# Designing a minibinder against a ribonuclease P protein

The starting design was a 74-residue minibinder that laid one strand and one helix against the ribonuclease P protein component of a Chloroflexota bacterium.

Target sequence: MMVAVMQRHLRLHRQEDFHRLRATGRVWRHPFFILSVTSNNLPHNRYGFVTSKQLGSAVTRNRIRRRLREVMSRAHPFLLSGYDLALIARVPVAGQSYQAITVAVHGLLKQAGLWETER

Starting binder sequence: QEEETYEVDVTFLSPEDAERFAAIVARLSGSLRVRVRVEGDTVVLSVPDSISEEDFYPFILRVFKELAEEDEDQ

Structure prediction before any mutation:
């Protein structure tokens, strides 16, 4: 079985590929998070969570990561597939409740148009 | 060597994605003097204090975009 693997950089010189890639990458901002969404051409989504030491202690940072994983795990079945999603945690999120985090992330996903059905 | 830095962690669901992300950071960092290491599913970036997090986030976002583009045609 040959797997068609395209080296992005070898192919980016084509204007159509370059334009389409830029058009599909988008960023949305919230006081708690920055969401980045990019098409990945895979049959599934991938998720990245960005945290820095300015968020607080290792315990605090681990709690934020755990909550983000949980929010995204629960959202995952209802999201469109084929995207890489990055969530950058911003300092104001450190003291927020799980519910406030969920509302913020769900709102960002709605703004990005990623819900497969109405949310 | 004694440059003050802060750490930014980028956590994925797979170590393979962390390794790919780190490789792109190494390629794109240029004059930013960002150091990168991988710890399992997490990429740890050591960023010079002279670069604020707000100024650094665009770089991280570019790396995520490059990561997605490397797998676009699969």
């Amino acid at each position: 079985m040959m797997v068609a693997v395209m080296q992005r950089h070898l192919r980016l010189h084509r204007q159509e590929d370059f334009h389409r890639l830029r058009a599909t990458g988008r960023v949305w901002r919230h006081p708690f998070f920055i969401l980045s969404v990019t098409s990945n051409n895979l049959p599934h989504n991938r998720y990245g969570f960005v945290t820095s030491k300015q968020l607080g202690s290792a315990v605090t940072r681990n709690r934020i990561r755990r909550r983000l994983r949980e929010v995204m795990s629960r959202a995952h079945p209802f999201l469109l597939s084929g995207y890489d999603l990055a969530l950058i945690a911003r300092v104001p999120v450190a003291g927020q409740s799980y519910q406030a985090i969920t509302v913020a992330v769900h709102g960002l996903l709605k703004q990005a148009g990623l819900w497969e059905t109405e949310r | 060597q004694e440059e003050e830095t802060y750490e930014v962690d980028v956590t994925f669901l797979s170590p393979e994605d962390a390794e790919r992300f780190a490789a792109i950071v190494a390629r794109l960092s240029g004059s930013l003097r960002v150091r990168v290491r991988v710890e399992g599913d997490t990429v740890v970036l050591s960023v010079p204090d002279s670069i604020s997090e707000e100024d650094f986030y665009p770089f991280i976002l570019r790396v995520f975009k490059e990561l997605a583009e490397e797998d676009e045609d699969q």

All structures and binding effects described here were predicted by computation, and none was measured.

In the binder's first strand, E7, D9 and T11 formed backbone hydrogen bonds with target K53, T51 and F49, extending the target's sheet. The second helix covered that sheet's face, with Y57, I60, L61 and F64 over a nonpolar patch formed by target I34, G48, V50, A86 and I88. Around the rim, acidic binder residues made salt bridges with target R46, R65 and R90. Each candidate was made from the working design, the best one up to that point.

1. The first candidate carried K65->R and D71->Y in the second helix. Binder K65 had grazed target T38, and D71 had formed a salt bridge with target R46. It scored above the start and became the working design. The new arginine still only grazed T38, while Y71 rested on target L42 and binder L67 gained a backbone hydrogen bond to R46. These contacts may have outweighed the lost bridge, although neither change was tested alone.

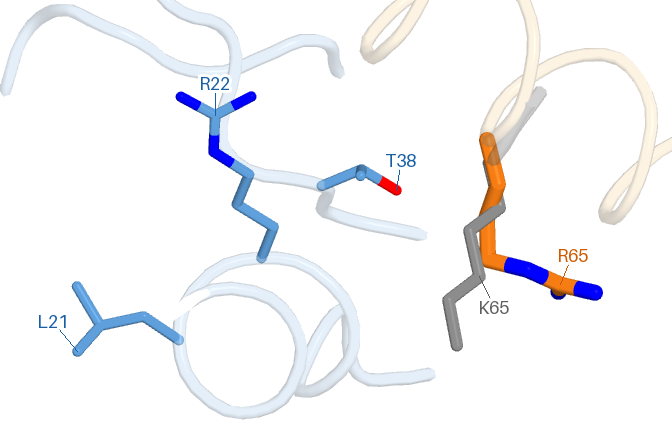
Binder change K65->R, with the old side chain in gray, the new one in orange and target L21, R22 and T38 in blue. Only one of the repeated predictions is pictured each time, with dashes for its possible hydrogen bonds; the description keeps to bonds found in a majority of the models.

2. E53->I and E69->K altered opposite ends of the same helix. E53 had hydrogen-bonded to target S52 and touched Q54, whereas E69 had no lasting contact. The candidate scored about level with the working design and was set aside. I53 kept only the Q54 contact and K69 found no partner, suggesting that the bond to S52 was dispensable.

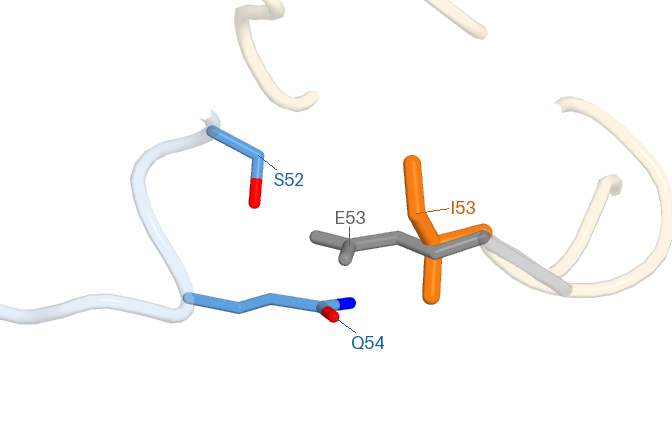
Binder change E53->I beside target S52 and Q54.

3. D9->L in the first strand was paired with I60->M in the second helix. D9 had formed a salt bridge with target R65, and I60 had lain against target V50. The pair scored far below the working design. L9 retained the backbone bond to target T51 and M60 still met V50, but the bridge was gone. Removing an acid from this basic surface was a plausible cause, though methionine may also have fitted poorly.

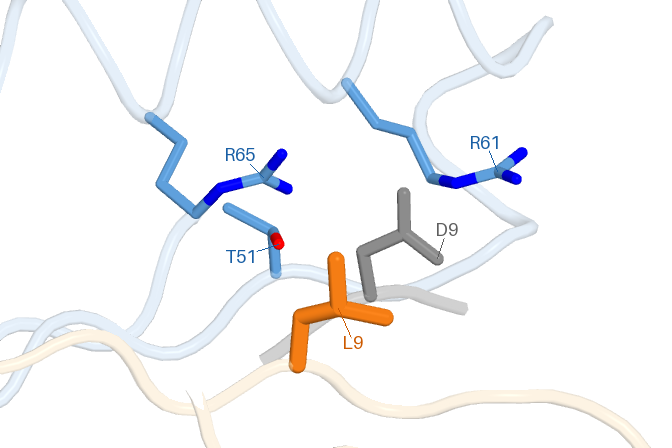
Binder change D9->L near target T51, R61 and R65.

4. This candidate combined L13->N, E53->D and L67->E. The loop residue L13 had touched target Y47 and R69, E53 had met target S52 and Q54, and L67 had leaned on target R46. It scored far below the working design, and no reliable binding arrangement emerged. Making two leucines polar may have damaged the interface or the binder's fold, but there were no contacts to judge by.

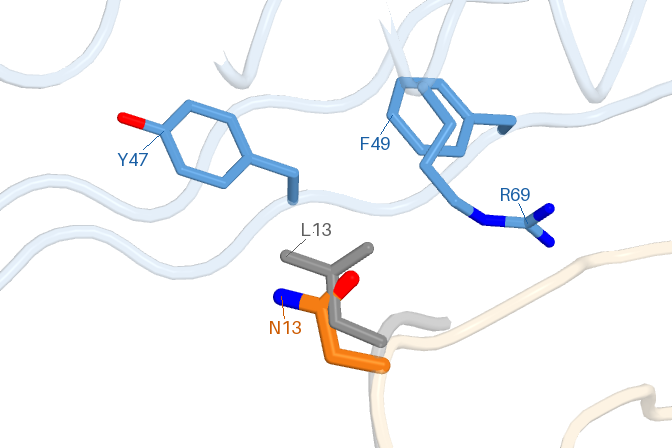
Binder change L13->N, overlaid on the earlier pose, with target Y47, F49 and R69.

5. E53->N and A68->K came next. E53 had bonded to target S52, and the small A68 had nestled against target T38 and D84. The result fell far below the working design. N53 hydrogen-bonded to target S52 and Q54, while K68 lay against target S39 and N40. Binder D17 and L67 lost their polar links to target R46, suggesting that lysine was too long for the alanine's space and disturbed its surroundings.

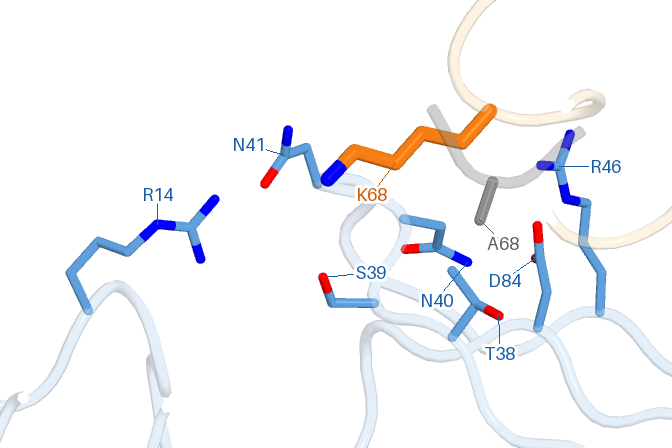
Binder change A68->K among target T38, S39, N40, R46 and D84.

6. F12->W and Y57->I replaced two aromatic residues. F12, just beyond the first strand, had covered target G48, and Y57 had spanned target I34 and I88. Together they scored far below the working design. W12 met target R46 and Y47, and I57 reached only I34. The binder shifted, losing the backbone bonds of E7 and D9 and the D9 salt bridge, and its T5 paired with target K53 instead. The original rings probably helped to hold the strand in register.

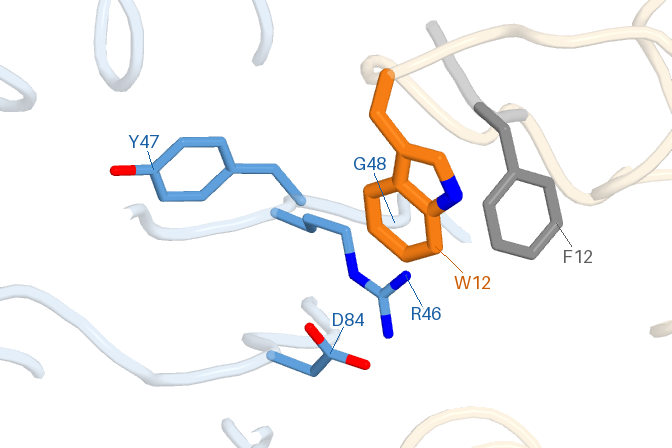
Binder change F12->W near target R46, Y47 and G48, with the old binder overlaid on the new pose.

7. V10->L, F12->I and I60->W were made together. V10 and I60 had both rested on target V50, and F12 on target G48. This candidate came out far below the working design and could not be placed on the target with confidence. All three positions remained hydrophobic, so side-chain size and shape were the likely difficulty.

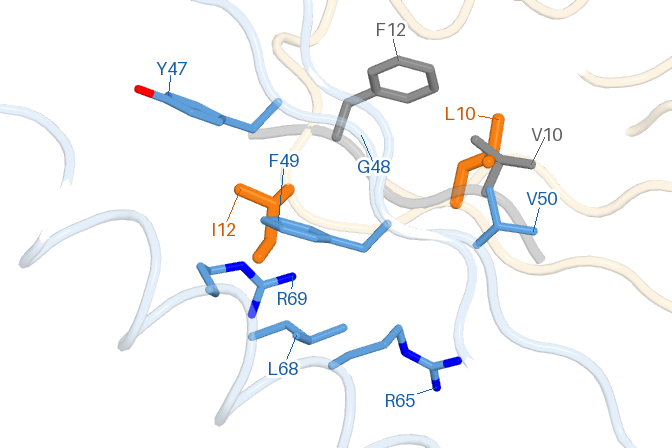
Binder changes F12->I and V10->L, overlaid on the earlier pose, near target G48, F49 and V50.

8. A68->G and E72->D shortened two helix side chains. A68 had sat against target T38 and D84, and E72 had brushed target N41. The candidate scored below the working design. G68 made a backbone hydrogen bond to D84 but lacked the alanine's packing, and D72 had no steady partner. The missing methyl group, or glycine's tendency to loosen helices, could explain the decline.

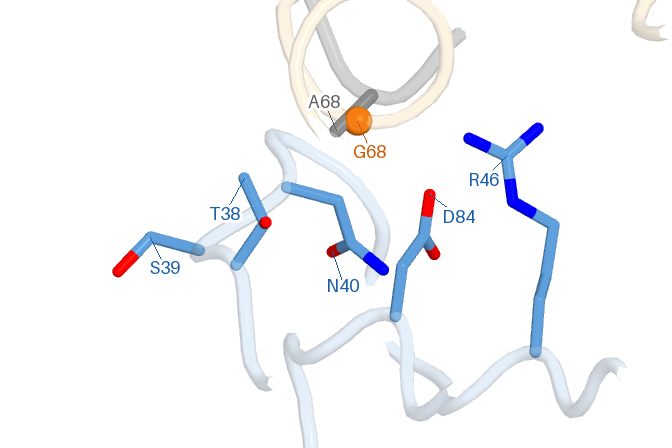
Binder change A68->G beside target T38, N40 and D84.

9. The changes here were E7->L, F64->Y and E72->Y. In the working design, E7 had a salt bridge with target K53, F64 covered target G48, V50 and A86, and E72 skimmed target N41. The combination scored far below that design. L7 kept only its backbone bond, and Y64 lost contact with V50. Y72 bonded to the backbone of target S39 and touched N40 and N41, apparently too little to offset those losses.

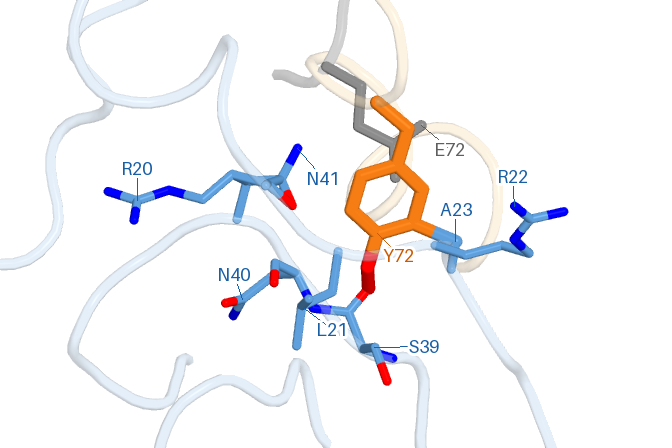
Binder change E72->Y near target S39, N40 and N41, with the old binder overlaid on the new pose.

10. D9->Q and T11->I altered one face of the first strand, where D9 had paired its charge with target R65 and T11 had touched the same arginine. The score dropped far below that of the working design. Both backbone bonds survived, Q9 hydrogen-bonded to the arginine, and I11 lay against it and target F49. A neutral hydrogen bond may have been a poor substitute for the salt bridge, though isoleucine could have contributed.

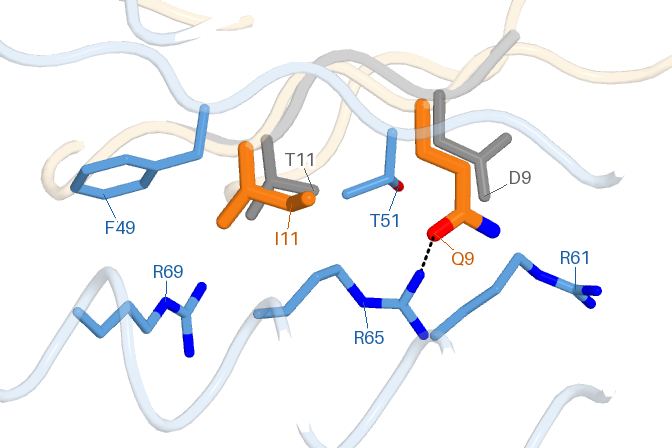
Binder changes T11->I and D9->Q with target F49, T51 and R65.

11. L67->F, A68->V and E72->Q clustered late in the second helix. L67 had contacted target R46, A68 target T38 and D84, and E72, faintly, target N41. This set also scored far below the working design. F67 touched R46 without the backbone hydrogen bond, V68 added contact with target N40, and Q72 settled on N41. The branched valine may have crowded a tight site, but its effect was not isolated.

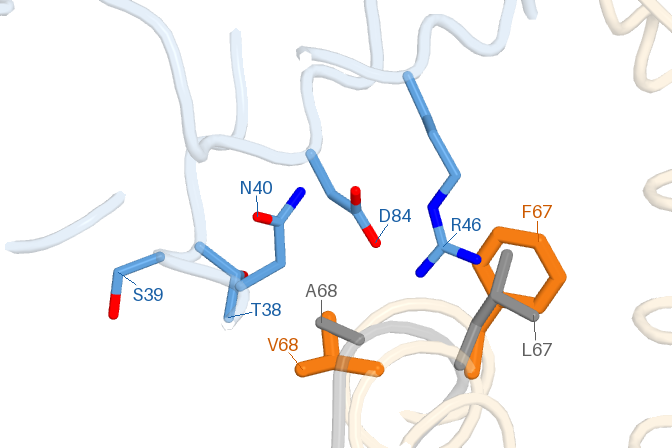
Binder changes A68->V and L67->F near target T38, N40, R46 and D84.

12. D9->E was joined by E53->P and R65->H. D9 had bridged to target R65, E53 had bonded to target S52, and the binder's own R65 had grazed target T38. The candidate roughly matched the working design and was not adopted. E9 formed salt bridges with target R61 and R65, P53 lost the S52 bond, and H65 rested on T38. Unlike leucine and glutamine, glutamate preserved the charge at position 9, which probably explained why it was tolerated.

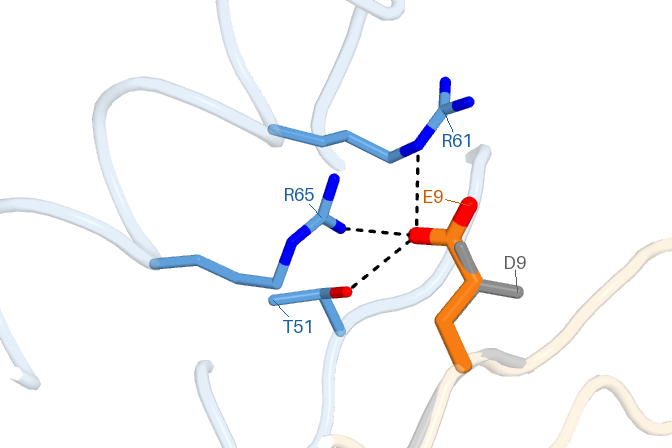
Binder change D9->E with target T51, R61 and R65.

13. This candidate carried E7->Q, T11->I and E69->R. E7 had made a salt bridge with target K53, T11 had touched target R65, and E69 had been free of the target. It scored far below the working design. Q7 lost the bridge, I11 kept the threonine's contacts, and binder R69 remained unengaged. Removing two acids and adding a base probably suited this positively charged target poorly, and isoleucine at position 11 was again a possible factor.

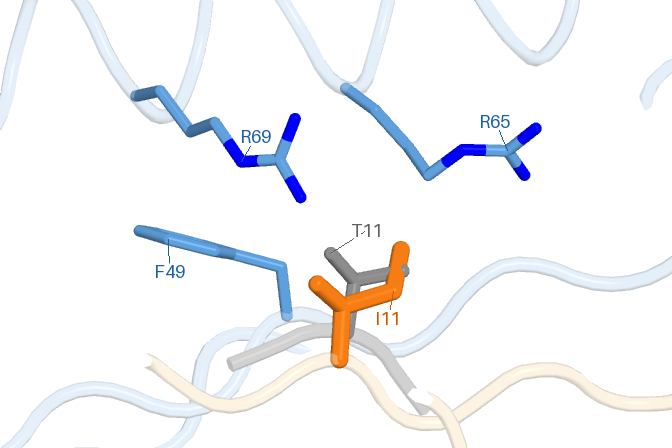
Binder change T11->I beside target F49, R65 and R69.

14. I60->F and E72->M replaced a residue lying on target V50 and one just reaching target N41. The outcome was far below the working design. F60 touched target V50 and I88, binder L61 lost its hold on I88, and M72 stayed marginal. Although D9 gained a salt bridge with target R61 and T11 a hydrogen bond to target R65, the larger ring may have upset the seating of the helix.

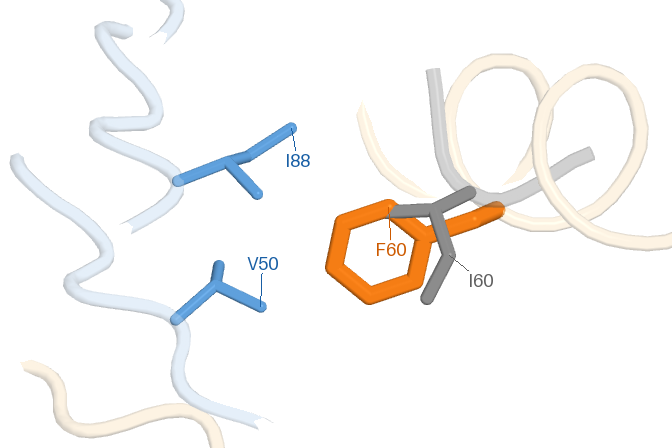
Binder change I60->F with target V50 and I88.

15. T11->E, E66->Q and Y71->A were tried together. T11 had leaned on target R65, E66 had no stable contact, and Y71 had rested on target L42. The candidate scored above the working design and replaced it. E11 kept the backbone bond to target F49 and formed salt bridges with target R65 and R69, although binder D41 lost its bridge to the latter. Q66 stayed free, and A71 still touched L42. The new charge pairing was the likeliest source of the gain, though the three changes were not separated.

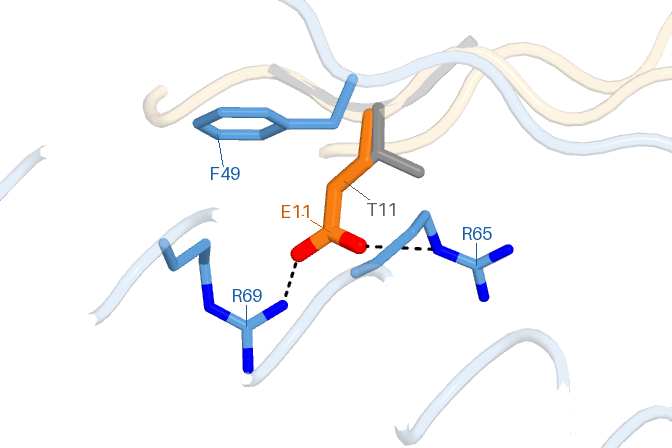
Binder change T11->E beside target F49, R65 and R69.

16. L13->W, R65->Y and A68->K were applied to the new working design. L13 had lightly touched target Y47, F49 and R69, binder R65 had grazed target T38, and A68 had fitted against target T38, N40 and D84. They scored far below that design. W13 pressed closer to the leucine's neighbours and Y65 reached target T24, but K68 lost D84. Binder L67 also lost its bond to target R46, and A71 left target L42. As in candidate 5, lysine seemed to unseat this end of the helix.

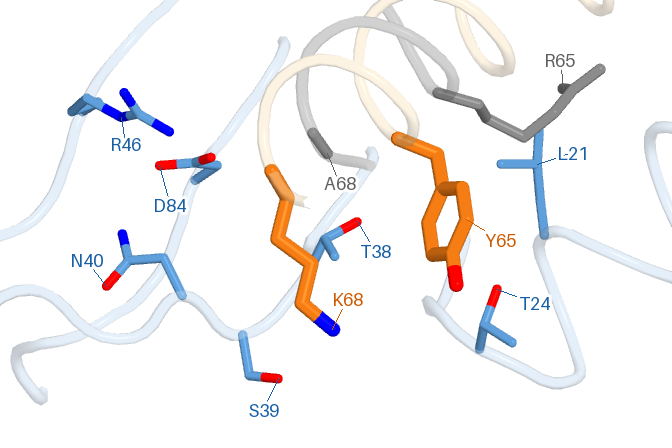
Binder changes A68->K and R65->Y among target T24, T38, S39, N40 and D84.

17. E4->P and P58->E, at positions without steady target contact, accompanied L67->F, where leucine had met target R46. The score was essentially unchanged, and the working design stood. F67 kept the backbone bond to R46 and added target D84. Binder Y6 and V8 took over contacts with target Q54 and S52 from E53, while F64 lost target G48. Phenylalanine thus appeared acceptable at position 67, adding to the suspicion of valine in candidate 11.

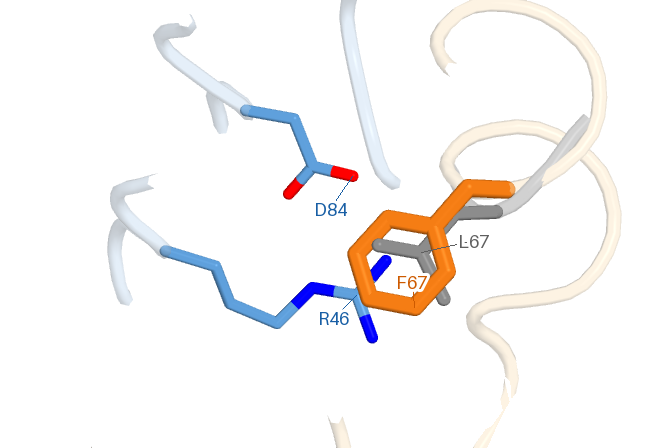
Binder change L67->F with target R46 and D84.

18. T5->A, R65->S and E69->I involved peripheral binder residues, of which only R65 had even brushed the target, at T38. The candidate scored about even with the working design and was not kept. A5 stayed free, S65 skimmed target A23, G25 and T38, and I69 met target R22 and A23, while binder Y57 lost target I34. The added contact at the rim apparently brought no net benefit.

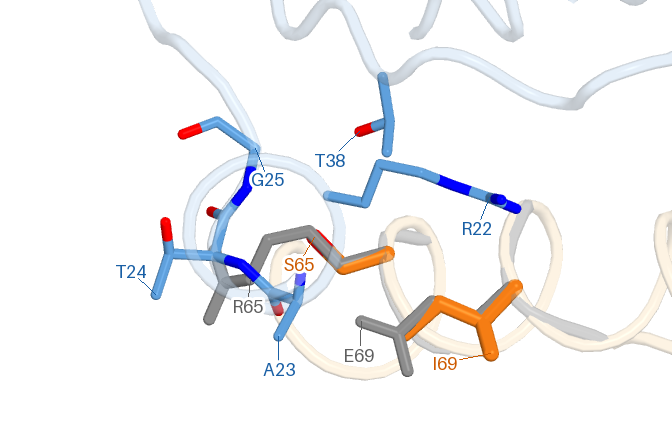
Binder changes R65->S and E69->I near target R22, A23, G25 and T38.

The best design overall was candidate 15, which scored above the start and had a confidently predicted interface. Its net changes were T11->E, K65->R, E66->Q and D71->A.

Final binder sequence: QEEETYEVDVEFLSPEDAERFAAIVARLSGSLRVRVRVEGDTVVLSVPDSISEEDFYPFILRVFRQLAEEAEDQ

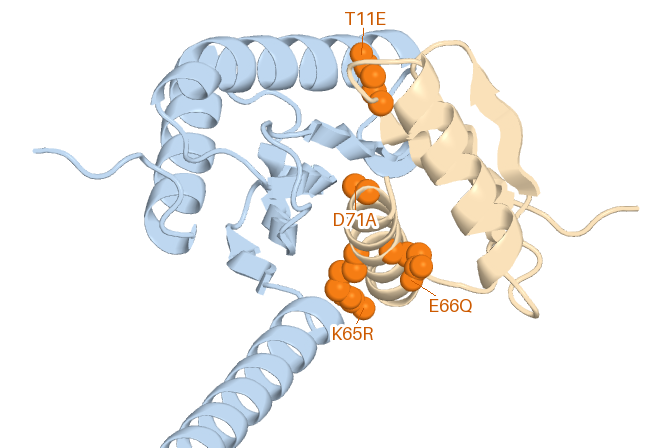
The final complex, with the target in pale blue, the binder in pale orange and side chains that differ from the start as orange spheres.

For this target, the predictions favored a binder strand that paired through its backbone with target F49, T51 and K53 and carried acids at positions 7, 9 and 11, facing target K53, R61, R65 and R69. Aspartate or glutamate served at position 9. They also favored closely fitted hydrophobic side chains over the target's sheet, supplied by binder V10, F12, Y57, L61 and F64, with isoleucine retained at position 60. Further along the helix, they preferred alanine at 68 and accepted leucine or phenylalanine at 67, while binder positions 53, 65 and 69 tolerated varied chemistry. Because changes always came in groups, these assignments remained inferences. The patterns to avoid, for predicted binding, were neutralizing the strand's acids, resizing the central hydrophobic residues, and placing anything larger or smaller than alanine against target T38 and D84.